# A three-helix minibinder against an actinomycete transglycosylase

A tryptophan, one residue from the end of the chain, was the landmark of this site, with a loop and several short helical stretches nearby. The target was a transglycosylase SLT domain-containing protein from Actinomycetes, possibly just one domain of it. All structures and binding outcomes here were computed, not measured.

Target sequence: RGSFQDYALAQLGGDSSEFSCLESLWGKESGWNPNAQNRSSTAYGIPQFLDSTWASTGIAKTSDGYRQIDAGLIYIDSRYGSPCGAWSHSKSTGWY

Starting binder, 73 residues: SEEEREAALSDFRAMARNSGAPPTRERREGLEDGLRAVREAPASASPAEWNEAFLDAFDRRFEELRRERRRRQ

Structure prediction before any mutation:
């Protein structure tokens, strides 16, 4: 488990259940690669946020993986309430 | 701007197609409703508002059809 995963777990207050959902979600999205770029859209970074999604977080689009995690958790909390909520949406619809 | 709106629509369409999930009625009709909501957003809408419009419309239609399917199972 890398430094990004450790950081995310800490931001979740050590909640291993929510972290397991987040690990699955961002594993599917990017393999936790902060430089991941989708070939056919603007989806970028660990959370694979579209430019419009980046705009909703208050954090400027960045290659800094820790800032990407910050933005990802802000959005997940706002839109889905929790990482497990976001993971459930992804499993059901194919995206989050 | 209208150029930015068209780019966002392209992104939402690509996100749905690249999800790897098979095209179900729920996903297809959710996508259609999401894209329509973004196209119909006021000229004053920001990219964050396009994102919310897409997701709200997508999820509303997807939930309707998912609930219908579950009743038949």
């Amino acid at each position: 488990r890398g430094s990004f995963q450790d950081y995310a777990l800490a931001q979740l207050g050590g909640d291993s259940s929510e972290f397991s959902c987040l690990e699955s979600l961002w594993g599917k999205e990017s393999g936790w690669n902060p430089n991941a770029q989708n070939r056919s859209s603007t989806a970028y970074g660990i959370p694979q946020f579209l430019d419009s999604t980046w705009a909703s977080t208050g954090i400027a689009k960045t290659s800094d993986g820790y800032r990407q995690i910050d933005a990802g958790l802000i959005y997940i909390d706002s839109r889905y309430g929790s990482p497990c909520g976001a993971w459930s949406h992804s499993k059901s619809t194919g995206w989050y | 701007s209208e150029e930015e709106r068209e780019a966002a629509l392209s992104d939402f369409r690509a996100m749905a197609r690249n999800s790897g999930a098979p095209p179900t009625r729920e996903r297809r009709e959710g996508l259609e409703d999401g894209l329509r909501a973004v196209r119909e957003a006021p000229a004053s809408a920001s990219p964050a508002e396009w994102n919310e419009a897409f997701l709200d419309a997508f999820d509303r239609r997807f939930e309707e059809l998912r609930r219908e399917r579950r009743r038949r199972q």

The binder's first helix lay against the target's Thr42 and Leu50, while its third ran past Ser52, Tyr75, Arg79, Thr93 and Trp95. Every change was made to the binder, each variant building on the best so far, the working design.

## The Thr42 loop and the Arg79 face

Taken together, glutamate in place of Asp11 and leucine in place of Phe58 appeared to disfavor predicted binding strongly. Asp11 had hydrogen-bonded to the target's Thr42, backbone included, and Phe58 had rested on Thr93 and Trp95. The variant could not be placed reliably, and either change might have been responsible.

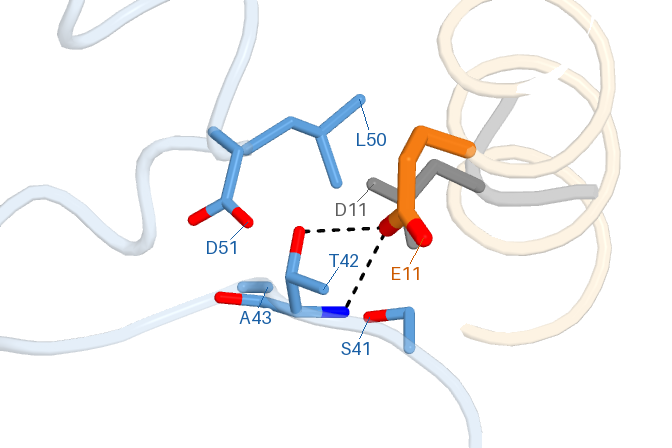
Glutamate in place of Asp11 near the target's Thr42 and Leu50, with the old side chain gray, the new one orange and target residues blue. Each close-up shows one of several predicted models, with close polar atoms joined by dashes; some don't hold up in repeat predictions, and the text doesn't count them.

With glutamine in place of Leu55, the modelled complex strengthened, and this became the working design. Leucine had lain against the target's Arg79 and Trp95. Glutamine kept both contacts and hydrogen-bonded to Tyr75 and Arg79, so its amide probably suited this partly polar pocket better.

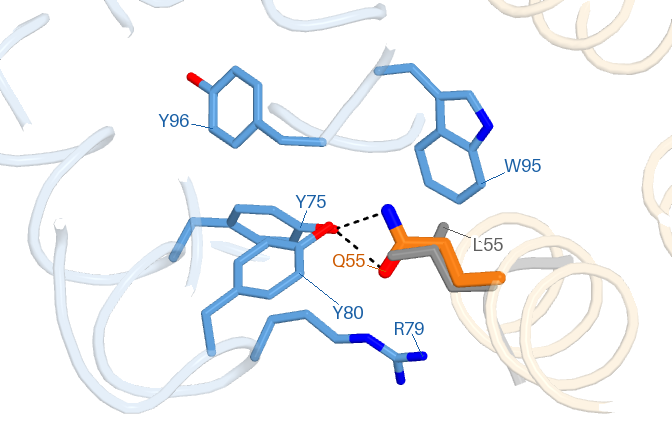
Glutamine in place of Leu55, among the target's Tyr75, Arg79 and Trp95.

When introduced together, aspartate in place of Glu49 and leucine in place of Gln55 impaired predicted binding. Position 49 had no lasting contact with the target either way. Restoring leucine removed the hydrogen bonds to Tyr75 and Arg79, the likelier cause given the previous variant.

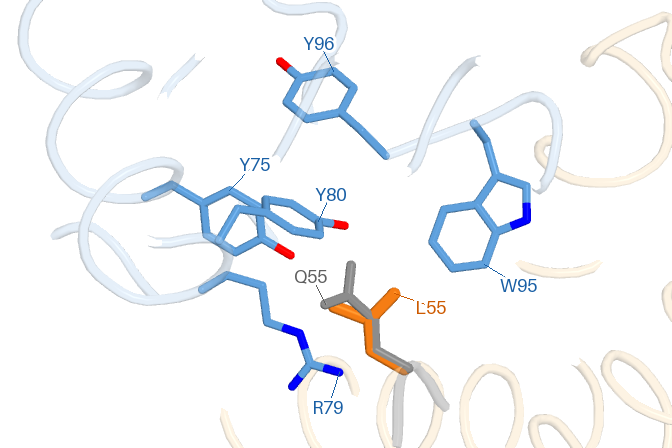
Leucine in place of Gln55, beside the target's Tyr75, Arg79 and Trp95.

## Around Gly94, Trp95 and Leu50

The binder with isoleucine in place of Glu4 and tyrosine in place of Ser19 was a stronger predicted hit, and both changes were carried forward. Position 4 stayed clear of the target. Tyrosine touched the target's Gly94, as serine had, and the binder's Arg27 gained packing against Thr93. A ring may cover exposed glycine backbone better, but neither change was tested alone.

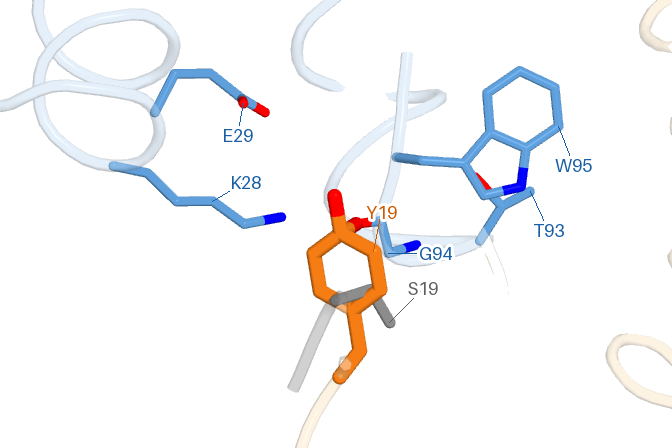
Tyrosine in place of Ser19, near the target's Gly94 and Trp95.

Predicted affinity was severely compromised with glutamine in place of Asp11 and threonine in place of Pro47. Proline had sat against the target's Ser52, and glutamine replaced the carboxylate at Thr42 with a longer, neutral group. No dependable binding mode emerged, and the two effects could not be separated.

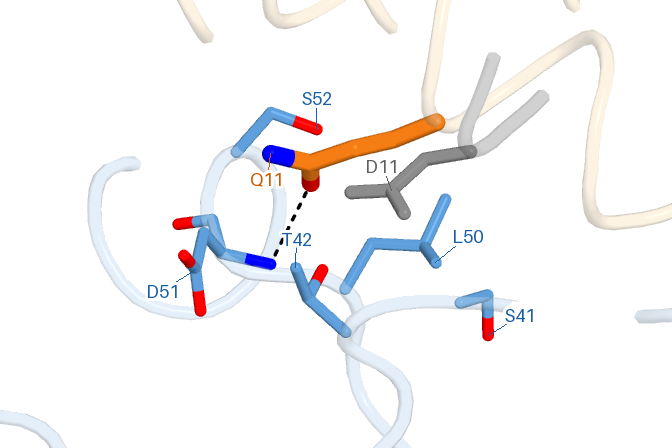
Glutamine in place of Asp11, near the target's Thr42 and Leu50.

Set against the working design, the variant with tryptophan in place of Phe54 was a roughly equivalent predicted binder and was not kept. Both rings leaned on the target's Trp95, and the larger one found no new partner.

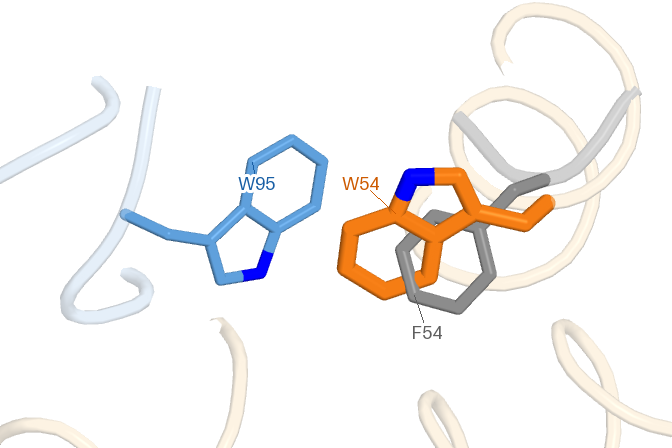
Tryptophan in place of Phe54, beside the target's Trp95.

On its own, lysine in place of Asp11 appeared highly unfavorable to predicted binding. The model no longer settled on a convincing complex. A short carboxylate can accept hydrogen bonds from the target's Thr42 and its backbone, which a long, positively charged side chain presumably could not reproduce.

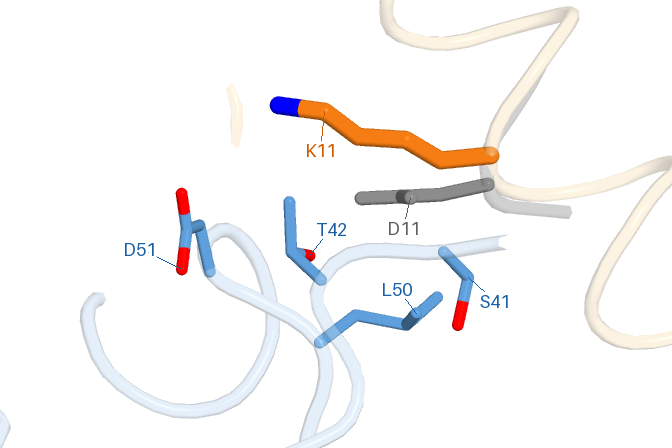
Lysine in place of Asp11, near the target's Thr42 and Leu50.

With glycine in place of Phe54, the modelled complex weakened drastically, and its arrangement became uncertain. Glycine removed the ring that had met the target's Trp95. It also favors helices poorly, so the binder's own fold may have suffered.

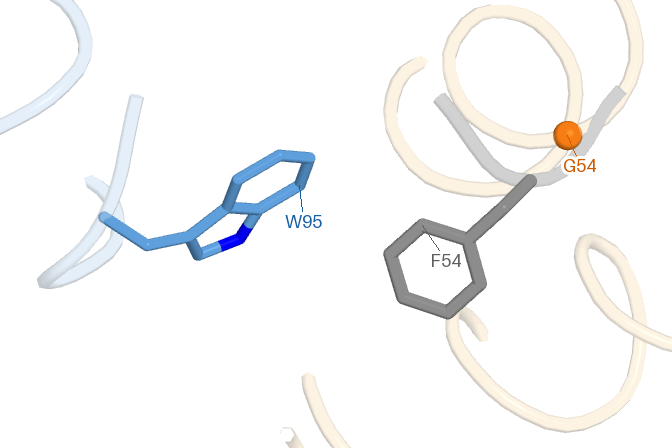
Glycine in place of Phe54, opposite the target's Trp95.

Introducing glutamine in place of Ala14 had little effect on predicted binding, so alanine stayed. Both touched the target's Ser40, and the amide added no hydrogen bond, as might be expected at the edge of an interface.

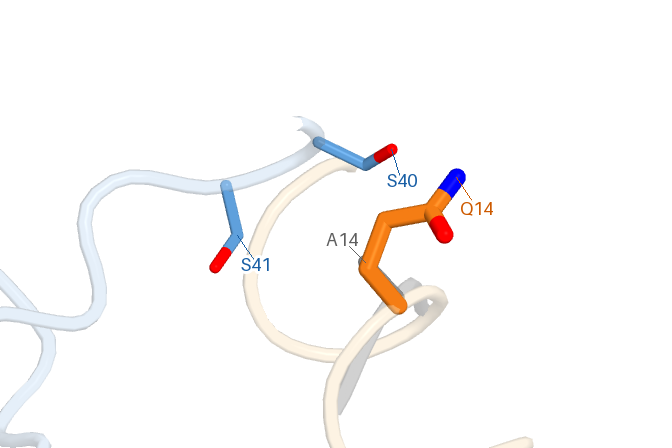
Glutamine in place of Ala14, beside the target's Ser40 and Ser41.

The binder with threonine in place of Phe12 was a far weaker predicted hit, with no trustworthy placement on the target. Phenylalanine had covered the target's Leu50. Threonine, small and partly polar, probably could not fill that hydrophobic space.

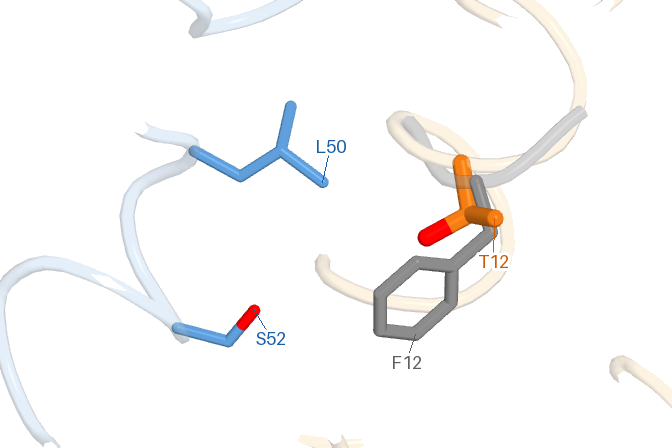
Threonine in place of Phe12, near the target's Leu50 and Ser52.

## Along the binder's third helix

Predicted affinity was essentially unaltered by glutamine in place of Asn51, which was not adopted. Asparagine had touched the target's Ser52 and hydrogen-bonded to Thr53 and Tyr75. Glutamine added hydrogen bonds to Ser52 and the Thr53 backbone, but these may only have repaid the cost of shedding water.

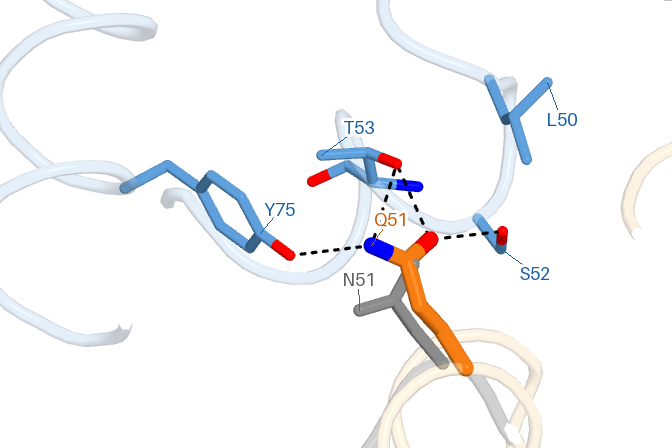
Glutamine in place of Asn51, among the target's Ser52, Thr53 and Tyr75.

Against the working design, the variant with tryptophan in place of Gln55 was a weaker predicted binder. The indole reached the target's His89, Trp95 and Tyr96, but the hydrogen bond to Tyr75 disappeared, leaving one from the binder's backbone to Arg79. The binder's Asp59 also lost its packing on His89. Bulk seemed a poor substitute for the amide.

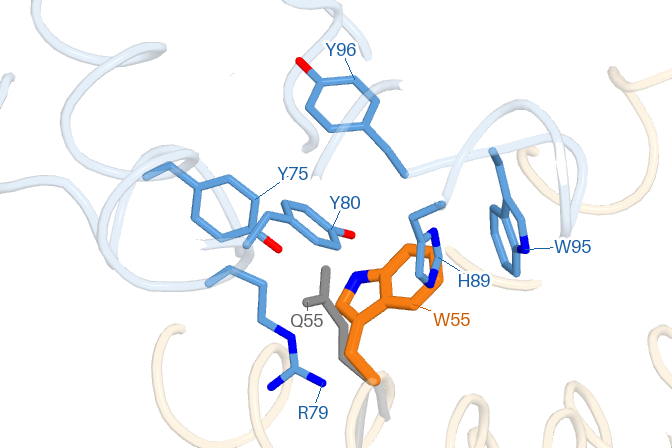
Tryptophan in place of Gln55, among the target's Tyr75, Arg79, His89, Trp95 and Tyr96.

Taken together, leucine in place of Phe58 and alanine in place of Arg66 appeared to disfavor predicted binding heavily. Leucine still reached the target's Trp95 but not Thr93, and the binder's Arg27, Asn51 and Phe54 lost packing contacts too. Arg66 had only grazed Ser92, so the missing ring was the likelier cause, though it was not isolated.

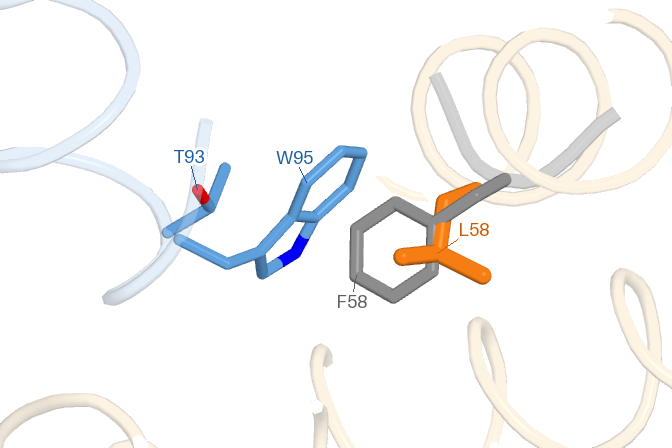
Leucine in place of Phe58, beside the target's Thr93 and Trp95.

Owing to glutamine in place of Phe62, the modelled complex weakened sharply. The ring had lain across the target's Ser92 and Thr93, whereas glutamine scarcely brushed Thr93. Although these target residues are polar, they seemed to need a broad nonpolar face over them.

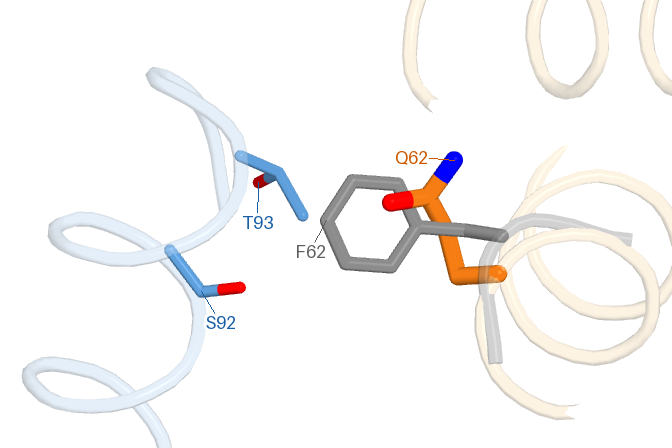
Glutamine in place of Phe62, beside the target's Ser92 and Thr93.

When introduced into the binder, leucine in place of Asn51 improved predicted binding and joined the working design. It traded asparagine's hydrogen bonds for packing against the target's Ser52, Thr53 and Tyr75. The binder's Phe12 also reached Ser52, while Arg27 lost its hydrogen bond to the Thr93 backbone. Since glutamine's extra bonds had gained nothing, nonpolar fit probably mattered more here.

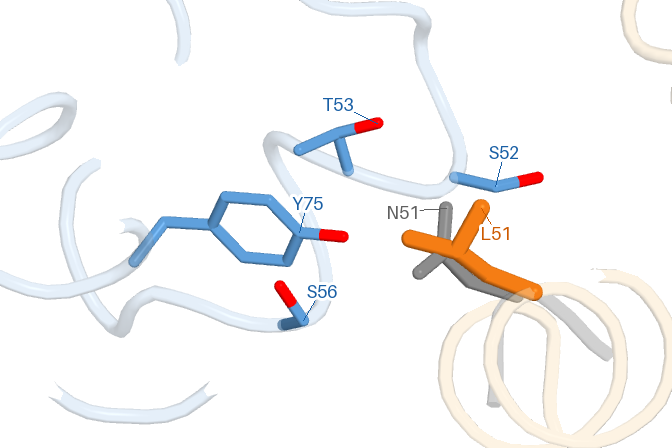
Leucine in place of Asn51, among the target's Ser52, Thr53 and Tyr75.

## From Ser40 to Thr53

The binder with isoleucine in place of Asp11 and methionine in place of Phe58 was a much weaker predicted hit, and where it sat was unclear. Isoleucine's side chain could not hydrogen-bond to the target's Thr42, and methionine offered Thr93 and Trp95 no ring. Either loss, or both, could have accounted for this.

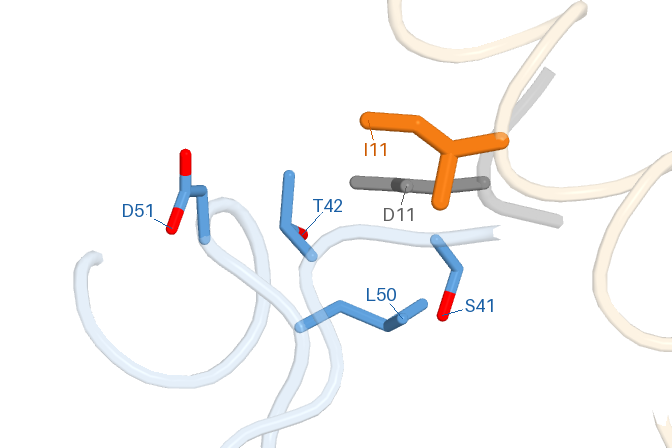
Isoleucine in place of Asp11 near the target's Thr42 and Leu50, with the variant laid onto the earlier design's pose.

Predicted affinity was about the same with glutamate in place of Ala14, and alanine was retained. Glutamate extended the contact from the target's Ser40 to Ser41 but formed no hydrogen bond or salt bridge, again suggesting a tolerant edge position.

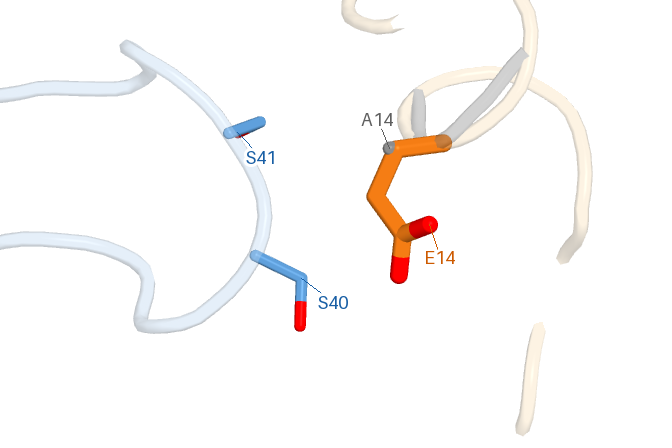
Glutamate in place of Ala14, beside the target's Ser40 and Ser41.

Set against the working design, the variant with histidine in place of Pro47 and glutamate in place of Leu51 was a far weaker predicted binder. Histidine kept proline's contact with the target's Ser52. Glutamate hydrogen-bonded to Thr53 but let go of Ser52 and Tyr75, and the binder's Phe12 and Phe54 slipped off Ser52 and Trp95, respectively. Partly burying a charge was a plausible cause, though histidine may have contributed.

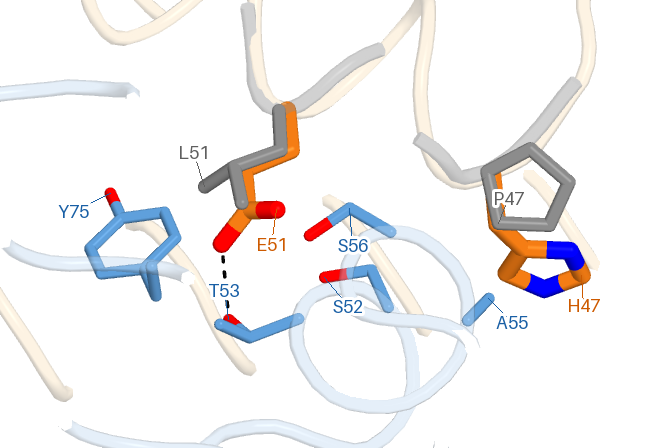
Glutamate in place of Leu51 and histidine in place of Pro47, near the target's Ser52, Thr53 and Tyr75.

## What the target wants from a binder

The best design carried Ile4, Tyr19, Leu51 and Gln55. It was predicted to bind far better than the starting binder, through a confidently modelled interface.

Final sequence: SEEIREAALSDFRAMARNYGAPPTRERREGLEDGLRAVREAPASASPAEWLEAFQDAFDRRFEELRRERRRRQ

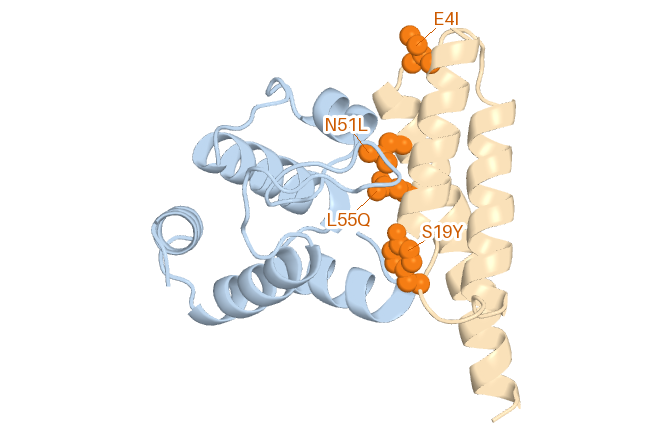
The final complex, with the target pale blue, the binder pale orange and side chains that differ from the start as orange spheres.

The predictions favored aspartate at binder position 11, facing the target's Thr42. Every variant replacing it fared badly, though only lysine was tested alone. They also favored aromatic rings at 12 over Leu50, at 54 against Trp95 and at 62 over Ser92 and Thr93. The same probably held at 58, which was only ever changed alongside another position.

Around the target's Tyr75, the predictions preferred nonpolar leucine at binder position 51 and a glutamine amide at 55. The binder's Asp56 and Asp59 formed salt bridges with Arg79, and Met15 touched Leu50 and Trp95, but none was varied. Position 14 tolerated longer polar side chains, and Ile4 and Tyr19 were supported only as a pair.

On these predictions, a designer should avoid lengthening or removing the carboxylate at 11, giving up the aromatic rings, putting a bulky indole at 55 and, less certainly, placing a negative charge at 51.